# Fitting a minibinder to a carboxymuconolactone decarboxylase family protein

A lone tryptophan stands out at this largely helical site, among hydrophobic neighbours and a scattering of arginines and glutamates. It belongs to the target, a carboxymuconolactone decarboxylase family protein from Streptomycetaceae.

Target sequence: MTSPSPAPTGTGSGTNADADAPRLDPTASVDAMRALAELTQVAGQDLPPALTELVSLHVSRLNGCAYCTGLHHEGALAAGQSAAKLTRLDSWEDSSDFTPTERAALALAEHLTRPTGGAVPAPVRAEAVRRLGDRSANRLVWTIATTNAWNRVGVAAAVAR

Starting minibinder, 63 residues: MKLFKFYLKLFLKYEDSIKEIVKNNEIFEKQFDKIIKGEAKEEEIKEYLYPIRHILFFLELMN

All structures and binding outcomes here are computational estimates, and none has been measured. Each round makes one mutation in the running best, which is initially the starting design.

## Around the target's Arg34 to Gln41 stretch

Round 1 changes phenylalanine 28 to tryptophan in the binder's second helix. The starting design cannot be placed reliably on the target, so Phe28 has no contacts to describe. The mutation is expected to help, and it enters the running best. Trp28 lies against the target's Arg34, Ala37 and Glu38. Its broad indole ring probably suits the surface formed by a small alanine and the aliphatic stems of the charged residues.

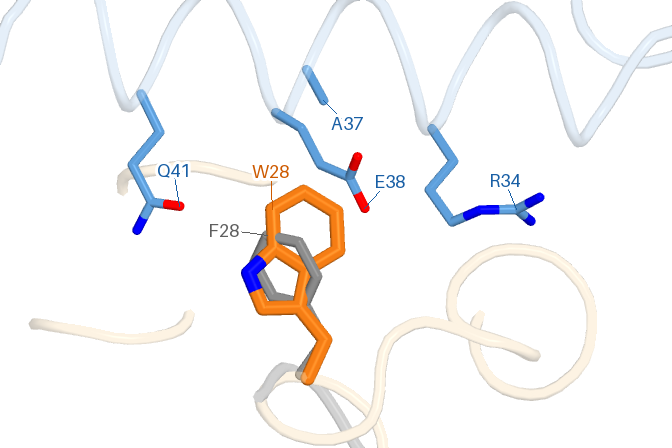
Phenylalanine 28 to tryptophan, with the old side chain in gray, the new one in orange and the target's Arg34, Ala37, Glu38 and Gln41 in blue. Only one of the repeated predictions is pictured each time, with dashes for its possible hydrogen bonds; the description keeps to bonds found in a majority of the models.

Round 2 changes proline 51 to serine, in a binder loop where the proline rests on the target's Gln41. This is predicted to be harmless but brings no gain, so proline stays. Ser51 also meets Gln41, suggesting that the contact does not need a rigid ring.

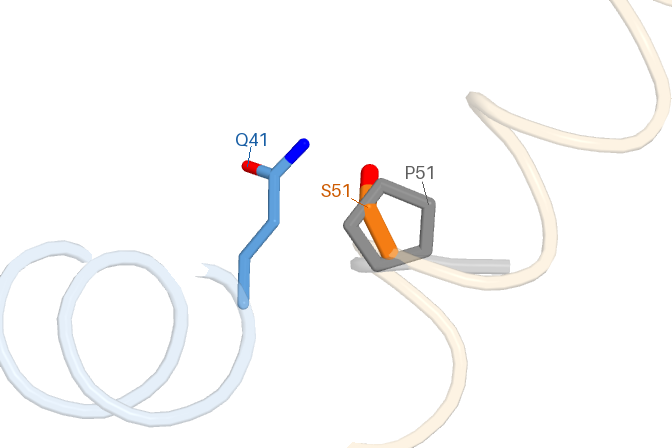
Proline 51 to serine, beside the target's Gln41.

Round 3 changes valine 22 to tryptophan in the binder's first helix, where the valine only grazes the target's Arg34. Predicted binding is about the same, and the running best stands. Trp22 reaches the target's Arg34, Ala37 and Glu38 and hydrogen bonds to Glu38. Elsewhere, binder Leu3 picks up target Ala78, and binder Trp28 trades Ala37 for Gln41. However, binder Lys23 loses its backbone hydrogen bond to Arg34, and binder Tyr50 loses its hydrogen bond to target Glu53. The gains and losses may simply cancel.

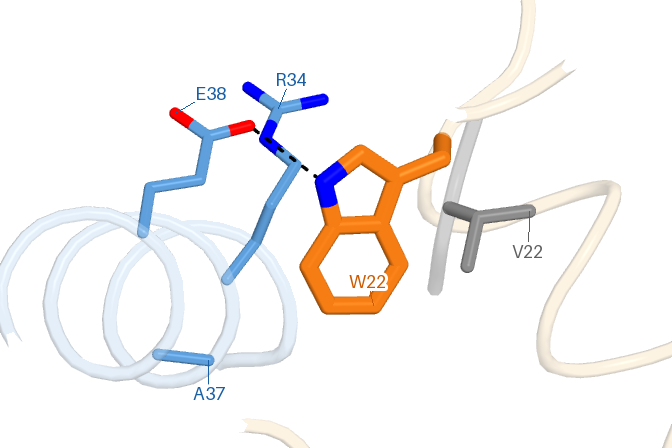
Valine 22 to tryptophan, with the target's Arg34, Ala37 and Glu38.

## The binder's fourth helix and the loop near Arg34

Round 4 changes isoleucine 55 to tryptophan. In the binder's fourth helix, Ile55 sits against the target's Met33 and Ala37. The mutation is expected to hurt and is dropped. The binder no longer has a dependable placement, perhaps because the indole is too bulky for the space isoleucine fills.

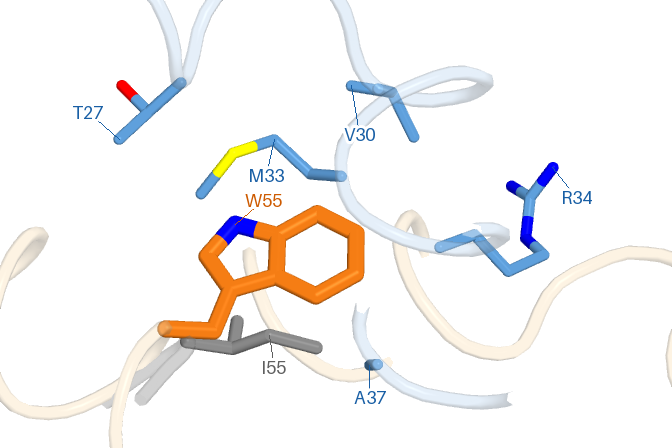
Isoleucine 55 to tryptophan, among the target's Thr27, Val30, Met33, Arg34 and Ala37.

Round 5 changes isoleucine 55 to threonine, at the same contact with the target's Met33 and Ala37. The result is a poorer predicted binder, so Ile55 remains. The modelled complex is again uncertain. Threonine is branched like isoleucine but smaller and polar, and likely covers this hydrophobic patch less well.

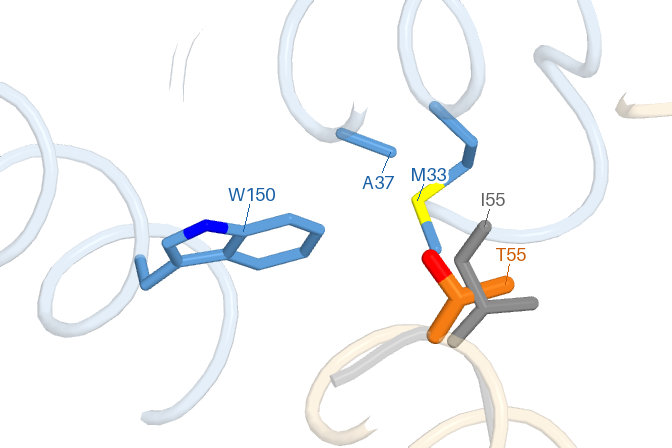
Isoleucine 55 to threonine, near the target's Met33, Ala37 and Trp150.

Round 6 changes arginine 53 to phenylalanine in the same helix. The binder's Arg53 forms a salt bridge with the target's Glu53, which happens to share its number, and leans on target Leu71. The mutation is predicted to be harmful and is not kept. No clear binding arrangement emerges. A phenyl ring could lie against leucine, but it offers no charge to pair with the glutamate, a plausible cause of the loss.

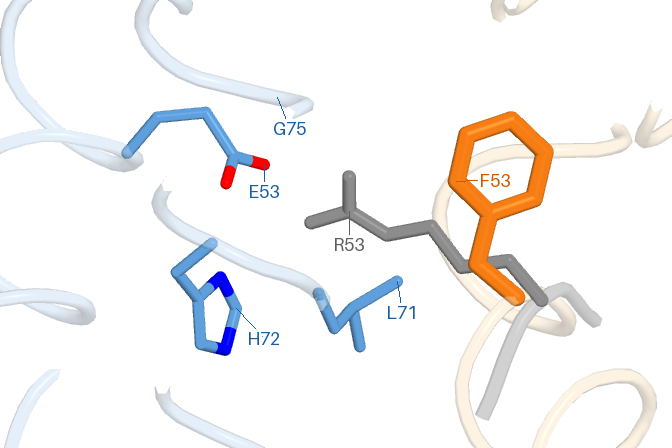
Arginine 53 to phenylalanine, with the target's Glu53, Leu71, His72 and Gly75.

Round 7 changes asparagine 24 to tyrosine, at a binder loop position that just brushes the target's Arg34. It is expected to make little difference, and Asn24 stays. Tyr24 makes equally scant contact, so the ring seems to add little. A backbone hydrogen bond appears between binder Leu61 and target Arg23, with no evident link to the mutation.

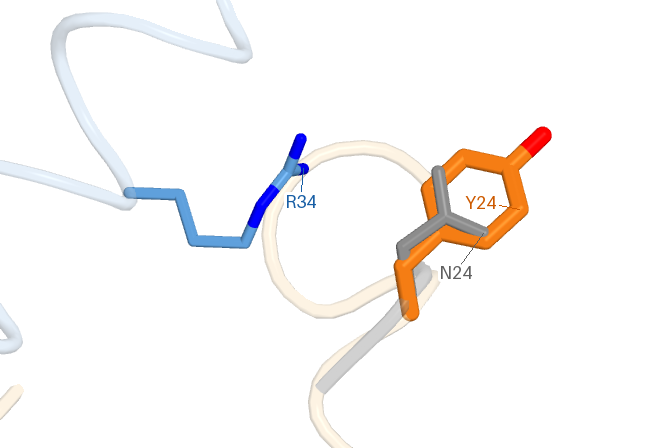
Asparagine 24 to tyrosine, near the target's Arg34.

Round 8 changes histidine 54 to valine in the fourth helix, where the histidine nestles against the target's Leu71 and Trp150, the site's tryptophan. This is expected to hurt, and His54 is retained. The variant cannot be positioned with confidence. Valine is probably too short to replace the flat imidazole against these residues, and it lacks the ring's capacity for hydrogen bonding.

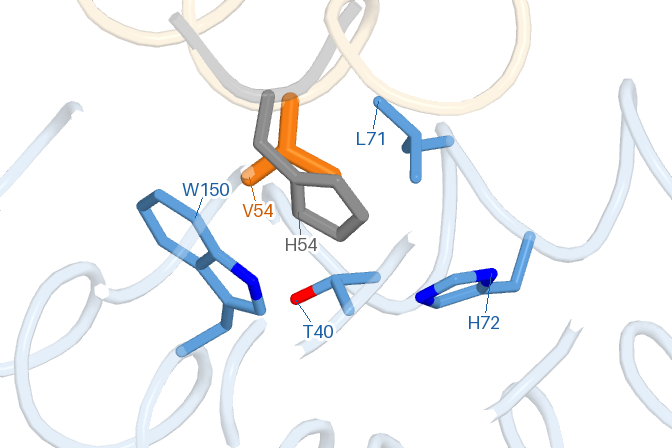
Histidine 54 to valine, with the target's Thr40, Leu71, His72 and Trp150.

Round 9 changes phenylalanine 57 to tryptophan one turn further along, where the phenyl ring touches the target's Tyr67 and Leu71. The mutation is predicted to be neutral and is not carried forward. Trp57 keeps Leu71 but exchanges Tyr67 for target Gly70, and the backbone hydrogen bond from binder Leu61 to target Arg23 appears again. There seems to be room for a larger ring, but no net benefit from it.

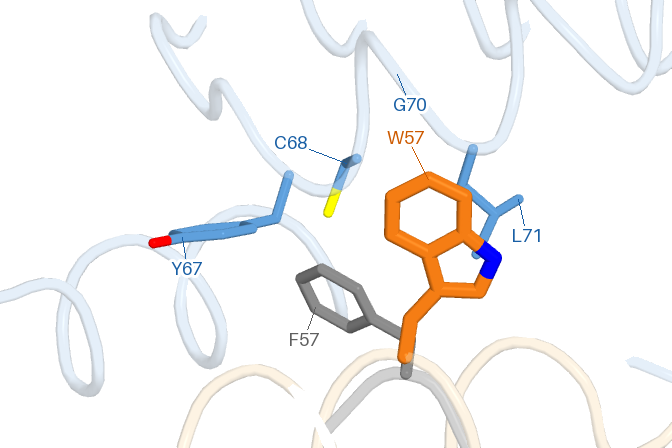
Phenylalanine 57 to tryptophan, beside the target's Tyr67, Cys68, Gly70 and Leu71.

Round 10 changes phenylalanine 58 to tryptophan. Also in the fourth helix, Phe58 is surrounded by the target's Pro26, Met33, Trp150, Val153, Gly154 and Ala157. The variant is a poorer predicted binder and is set aside. Its position on the target becomes uncertain, which suggests that this hydrophobic pocket cannot take the extra bulk.

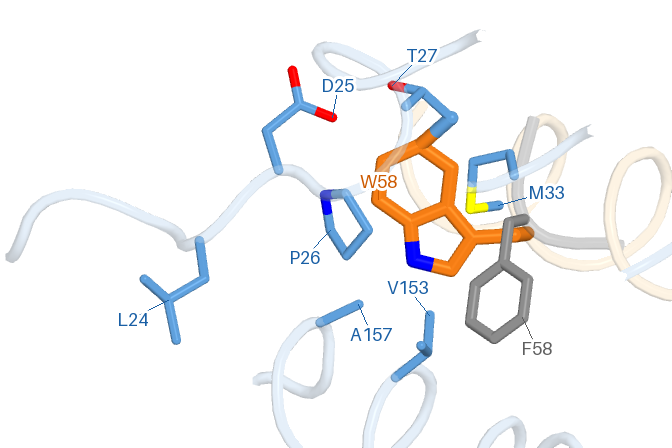
Phenylalanine 58 to tryptophan, among target residues including Pro26, Met33, Val153 and Ala157.

## The target's Ala37 and Leu71 patches

Round 11 changes tryptophan 28 to tyrosine, replacing the indole that covers the target's Arg34, Ala37 and Glu38. This is predicted to be harmful, so Trp28 stays. As with the original phenylalanine, there is no reliable placement. A single ring apparently covers too little of this surface, with or without a hydroxyl.

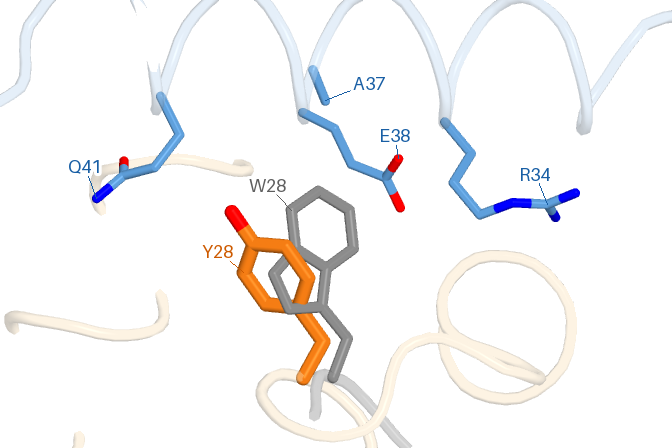
Tryptophan 28 to tyrosine, with the target's Arg34, Ala37, Glu38 and Gln41.

Round 12 changes phenylalanine 57 to leucine, at the contact with the target's Tyr67 and Leu71. The swap is predicted to be harmless, though no better, and the running best is unchanged. Leu57 touches the same residues, so hydrophobic contact seems sufficient here without an aromatic ring.

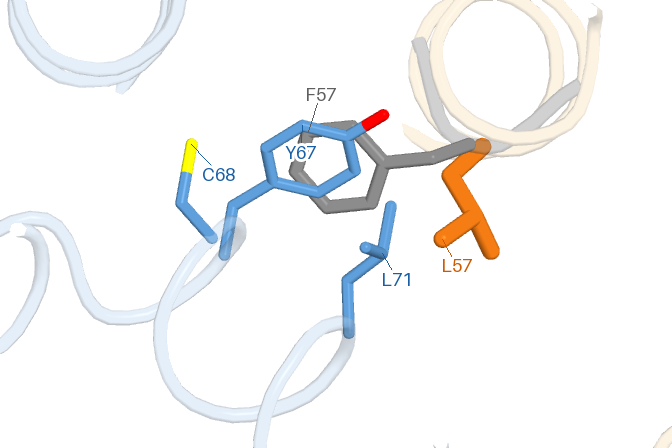
Phenylalanine 57 to leucine, beside the target's Tyr67, Cys68 and Leu71.

Round 13 changes tryptophan 28 to histidine, again where the indole meets the target's Arg34, Ala37 and Glu38. The mutation is expected to hurt and is discarded. The model gives no trustworthy complex. Histidine offers a ring nitrogen as tryptophan does, but it is probably too small and polar to provide the same packing.

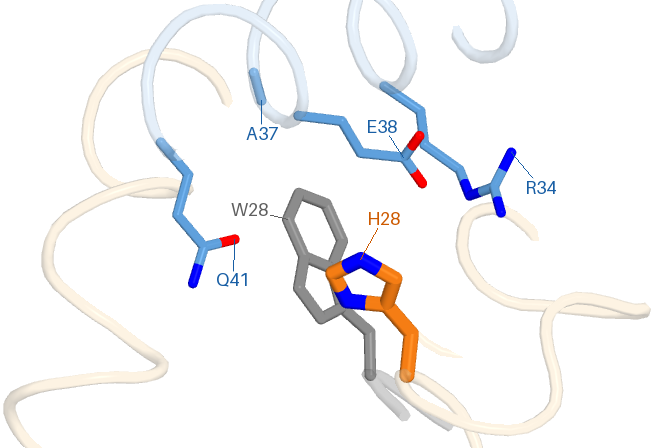
Tryptophan 28 to histidine, near the target's Arg34, Ala37, Glu38 and Gln41.

Round 14 changes arginine 53 to asparagine, replacing the binder side chain that pairs with target Glu53 and rests on Leu71. This gives a poorer predicted binder, and Arg53 remains. The binding arrangement is unresolved. Since neither an aromatic nor a short polar residue substitutes, arginine's charge, its reach or both are likely to matter.

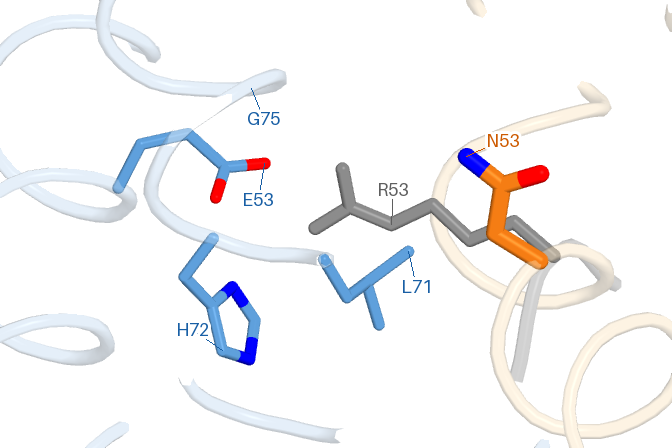
Arginine 53 to asparagine, with the target's Glu53, Leu71, His72 and Gly75.

Round 15 changes tryptophan 28 to methionine, putting a flexible chain where the ring lies on the target's Arg34, Ala37 and Glu38. It is predicted to be harmful and is left behind. The binder can still be placed, but Met28 touches only Arg34. Together with the other variants here, this points to the breadth of the indole as the useful feature.

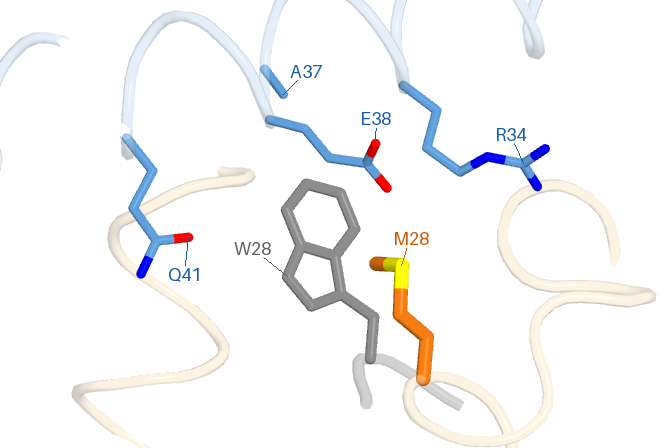
Tryptophan 28 to methionine, beside the target's Arg34, Ala37, Glu38 and Gln41.

## From the target's Met33 to its Arg23 loop

Round 16 changes isoleucine 55 to methionine, where the isoleucine contacts the target's Met33 and Ala37. It is expected neither to help nor to hurt, so Ile55 stays. Met55 preserves those contacts. Set beside tryptophan and threonine, this suggests that the position needs a medium-sized hydrophobic residue, branched or not.

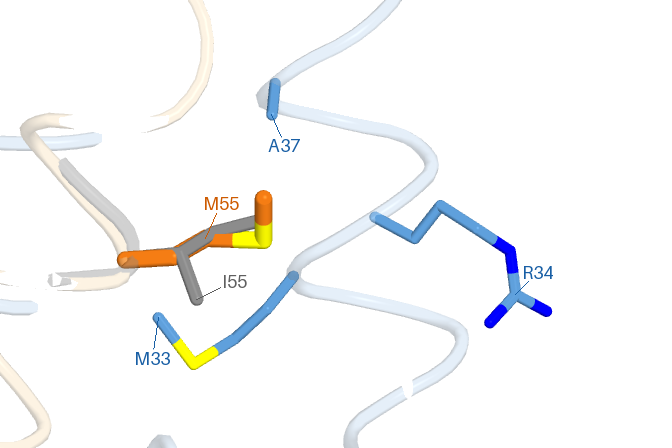
Isoleucine 55 to methionine, with the target's Met33, Arg34 and Ala37.

Round 17 changes phenylalanine 58 to isoleucine, in the pocket where the ring meets the target's Pro26, Met33, Trp150, Val153, Gly154 and Ala157. The result is a far better predicted binder and becomes the running best. Ile58 keeps Pro26, Met33 and Val153, gives up the others and gains target Tyr67. Binder His54 now lies against Tyr67 and hydrogen bonds to it, while binder Leu61 makes its backbone hydrogen bond to target Arg23.

The smaller, branched side chain may let the whole helix settle more favorably. The Leu61 bond is unlikely to explain the gain alone, since it also appears in the neutral rounds 7 and 9.

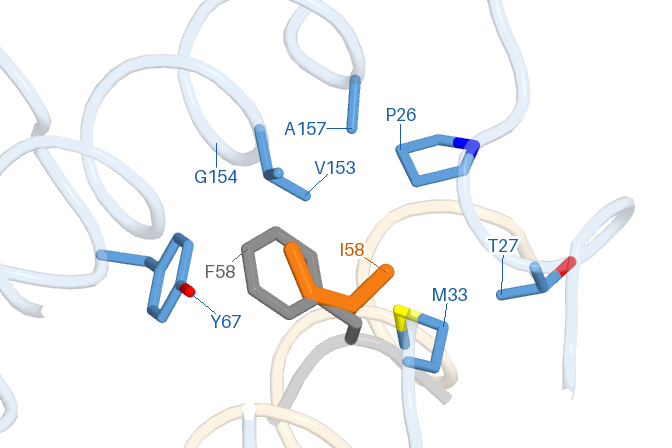
Phenylalanine 58 to isoleucine, among target residues including Pro26, Met33, Tyr67 and Val153.

Round 18 changes methionine 62 to leucine near the end of the fourth helix, where the methionine lies along the target's Arg23, Asp25 and Ala157. The mutation is expected to hurt, and Met62 is kept. Leu62 holds Asp25 and Ala157 but exchanges Arg23 for target Thr27. Binder Leu61 gains Ala157 yet loses its backbone hydrogen bond to Arg23, while binder Ile55 and Ile58 lose touch with target Met33 and Pro26, respectively. The shorter, branched leucine may shift how the helix sits.

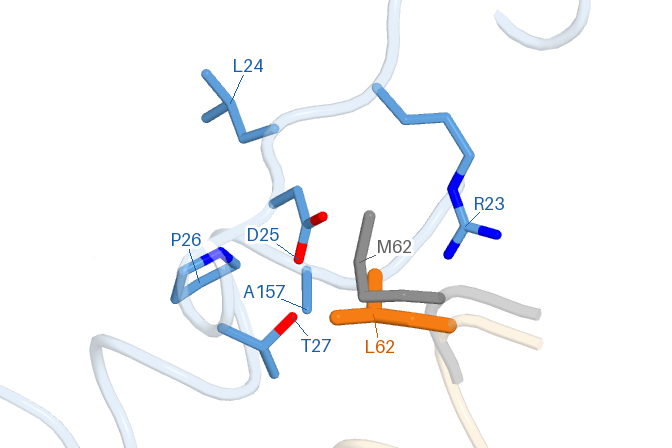
Methionine 62 to leucine, near target residues including Arg23, Asp25, Thr27 and Ala157.

## The whole interface

The overall best is the design from round 17, carrying phenylalanine 28 to tryptophan and phenylalanine 58 to isoleucine. It is a far better predicted binder than the start, and its interface is modelled with confidence.

Final sequence: MKLFKFYLKLFLKYEDSIKEIVKNNEIWEKQFDKIIKGEAKEEEIKEYLYPIRHILFILELMN

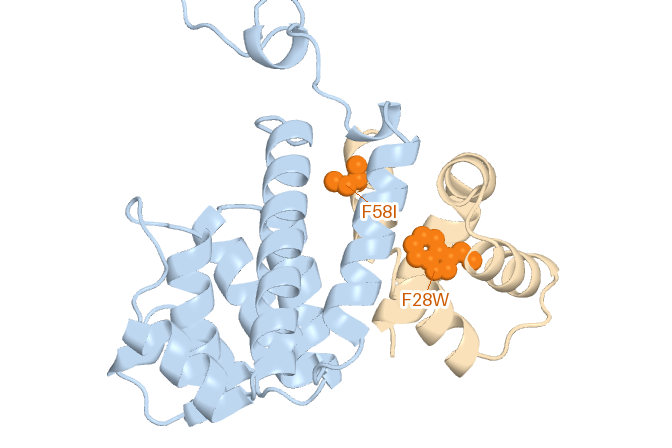
The whole final complex, with the target in pale blue, the binder in pale orange and the mutated side chains, Trp28 and Ile58, as orange spheres.

The predictions favor a binder that lays a broad tryptophan ring at position 28 against the target's Ala37 and Glu38, with its fourth helix carrying much of the remaining interface. Along that helix they favor a long, positive arginine at 53 for target Glu53, and histidine at 54 against target Tyr67, Leu71 and Trp150. Position 55 suits a medium hydrophobic residue such as isoleucine or methionine, position 58 a compact isoleucine, and position 62 a flexible methionine beside the target's Arg23 loop. Binder positions 22, 24, 51 and 57 accept the replacements tried without a predicted gain.

The predictions argue against smaller side chains at 28, uncharged replacements at 53, valine at 54, threonine at 55 and leucine at 62. They also favor matching size to the space available: tryptophan is expected to help at 28, to add nothing at 22 or 57, and to hurt at 55 or 58.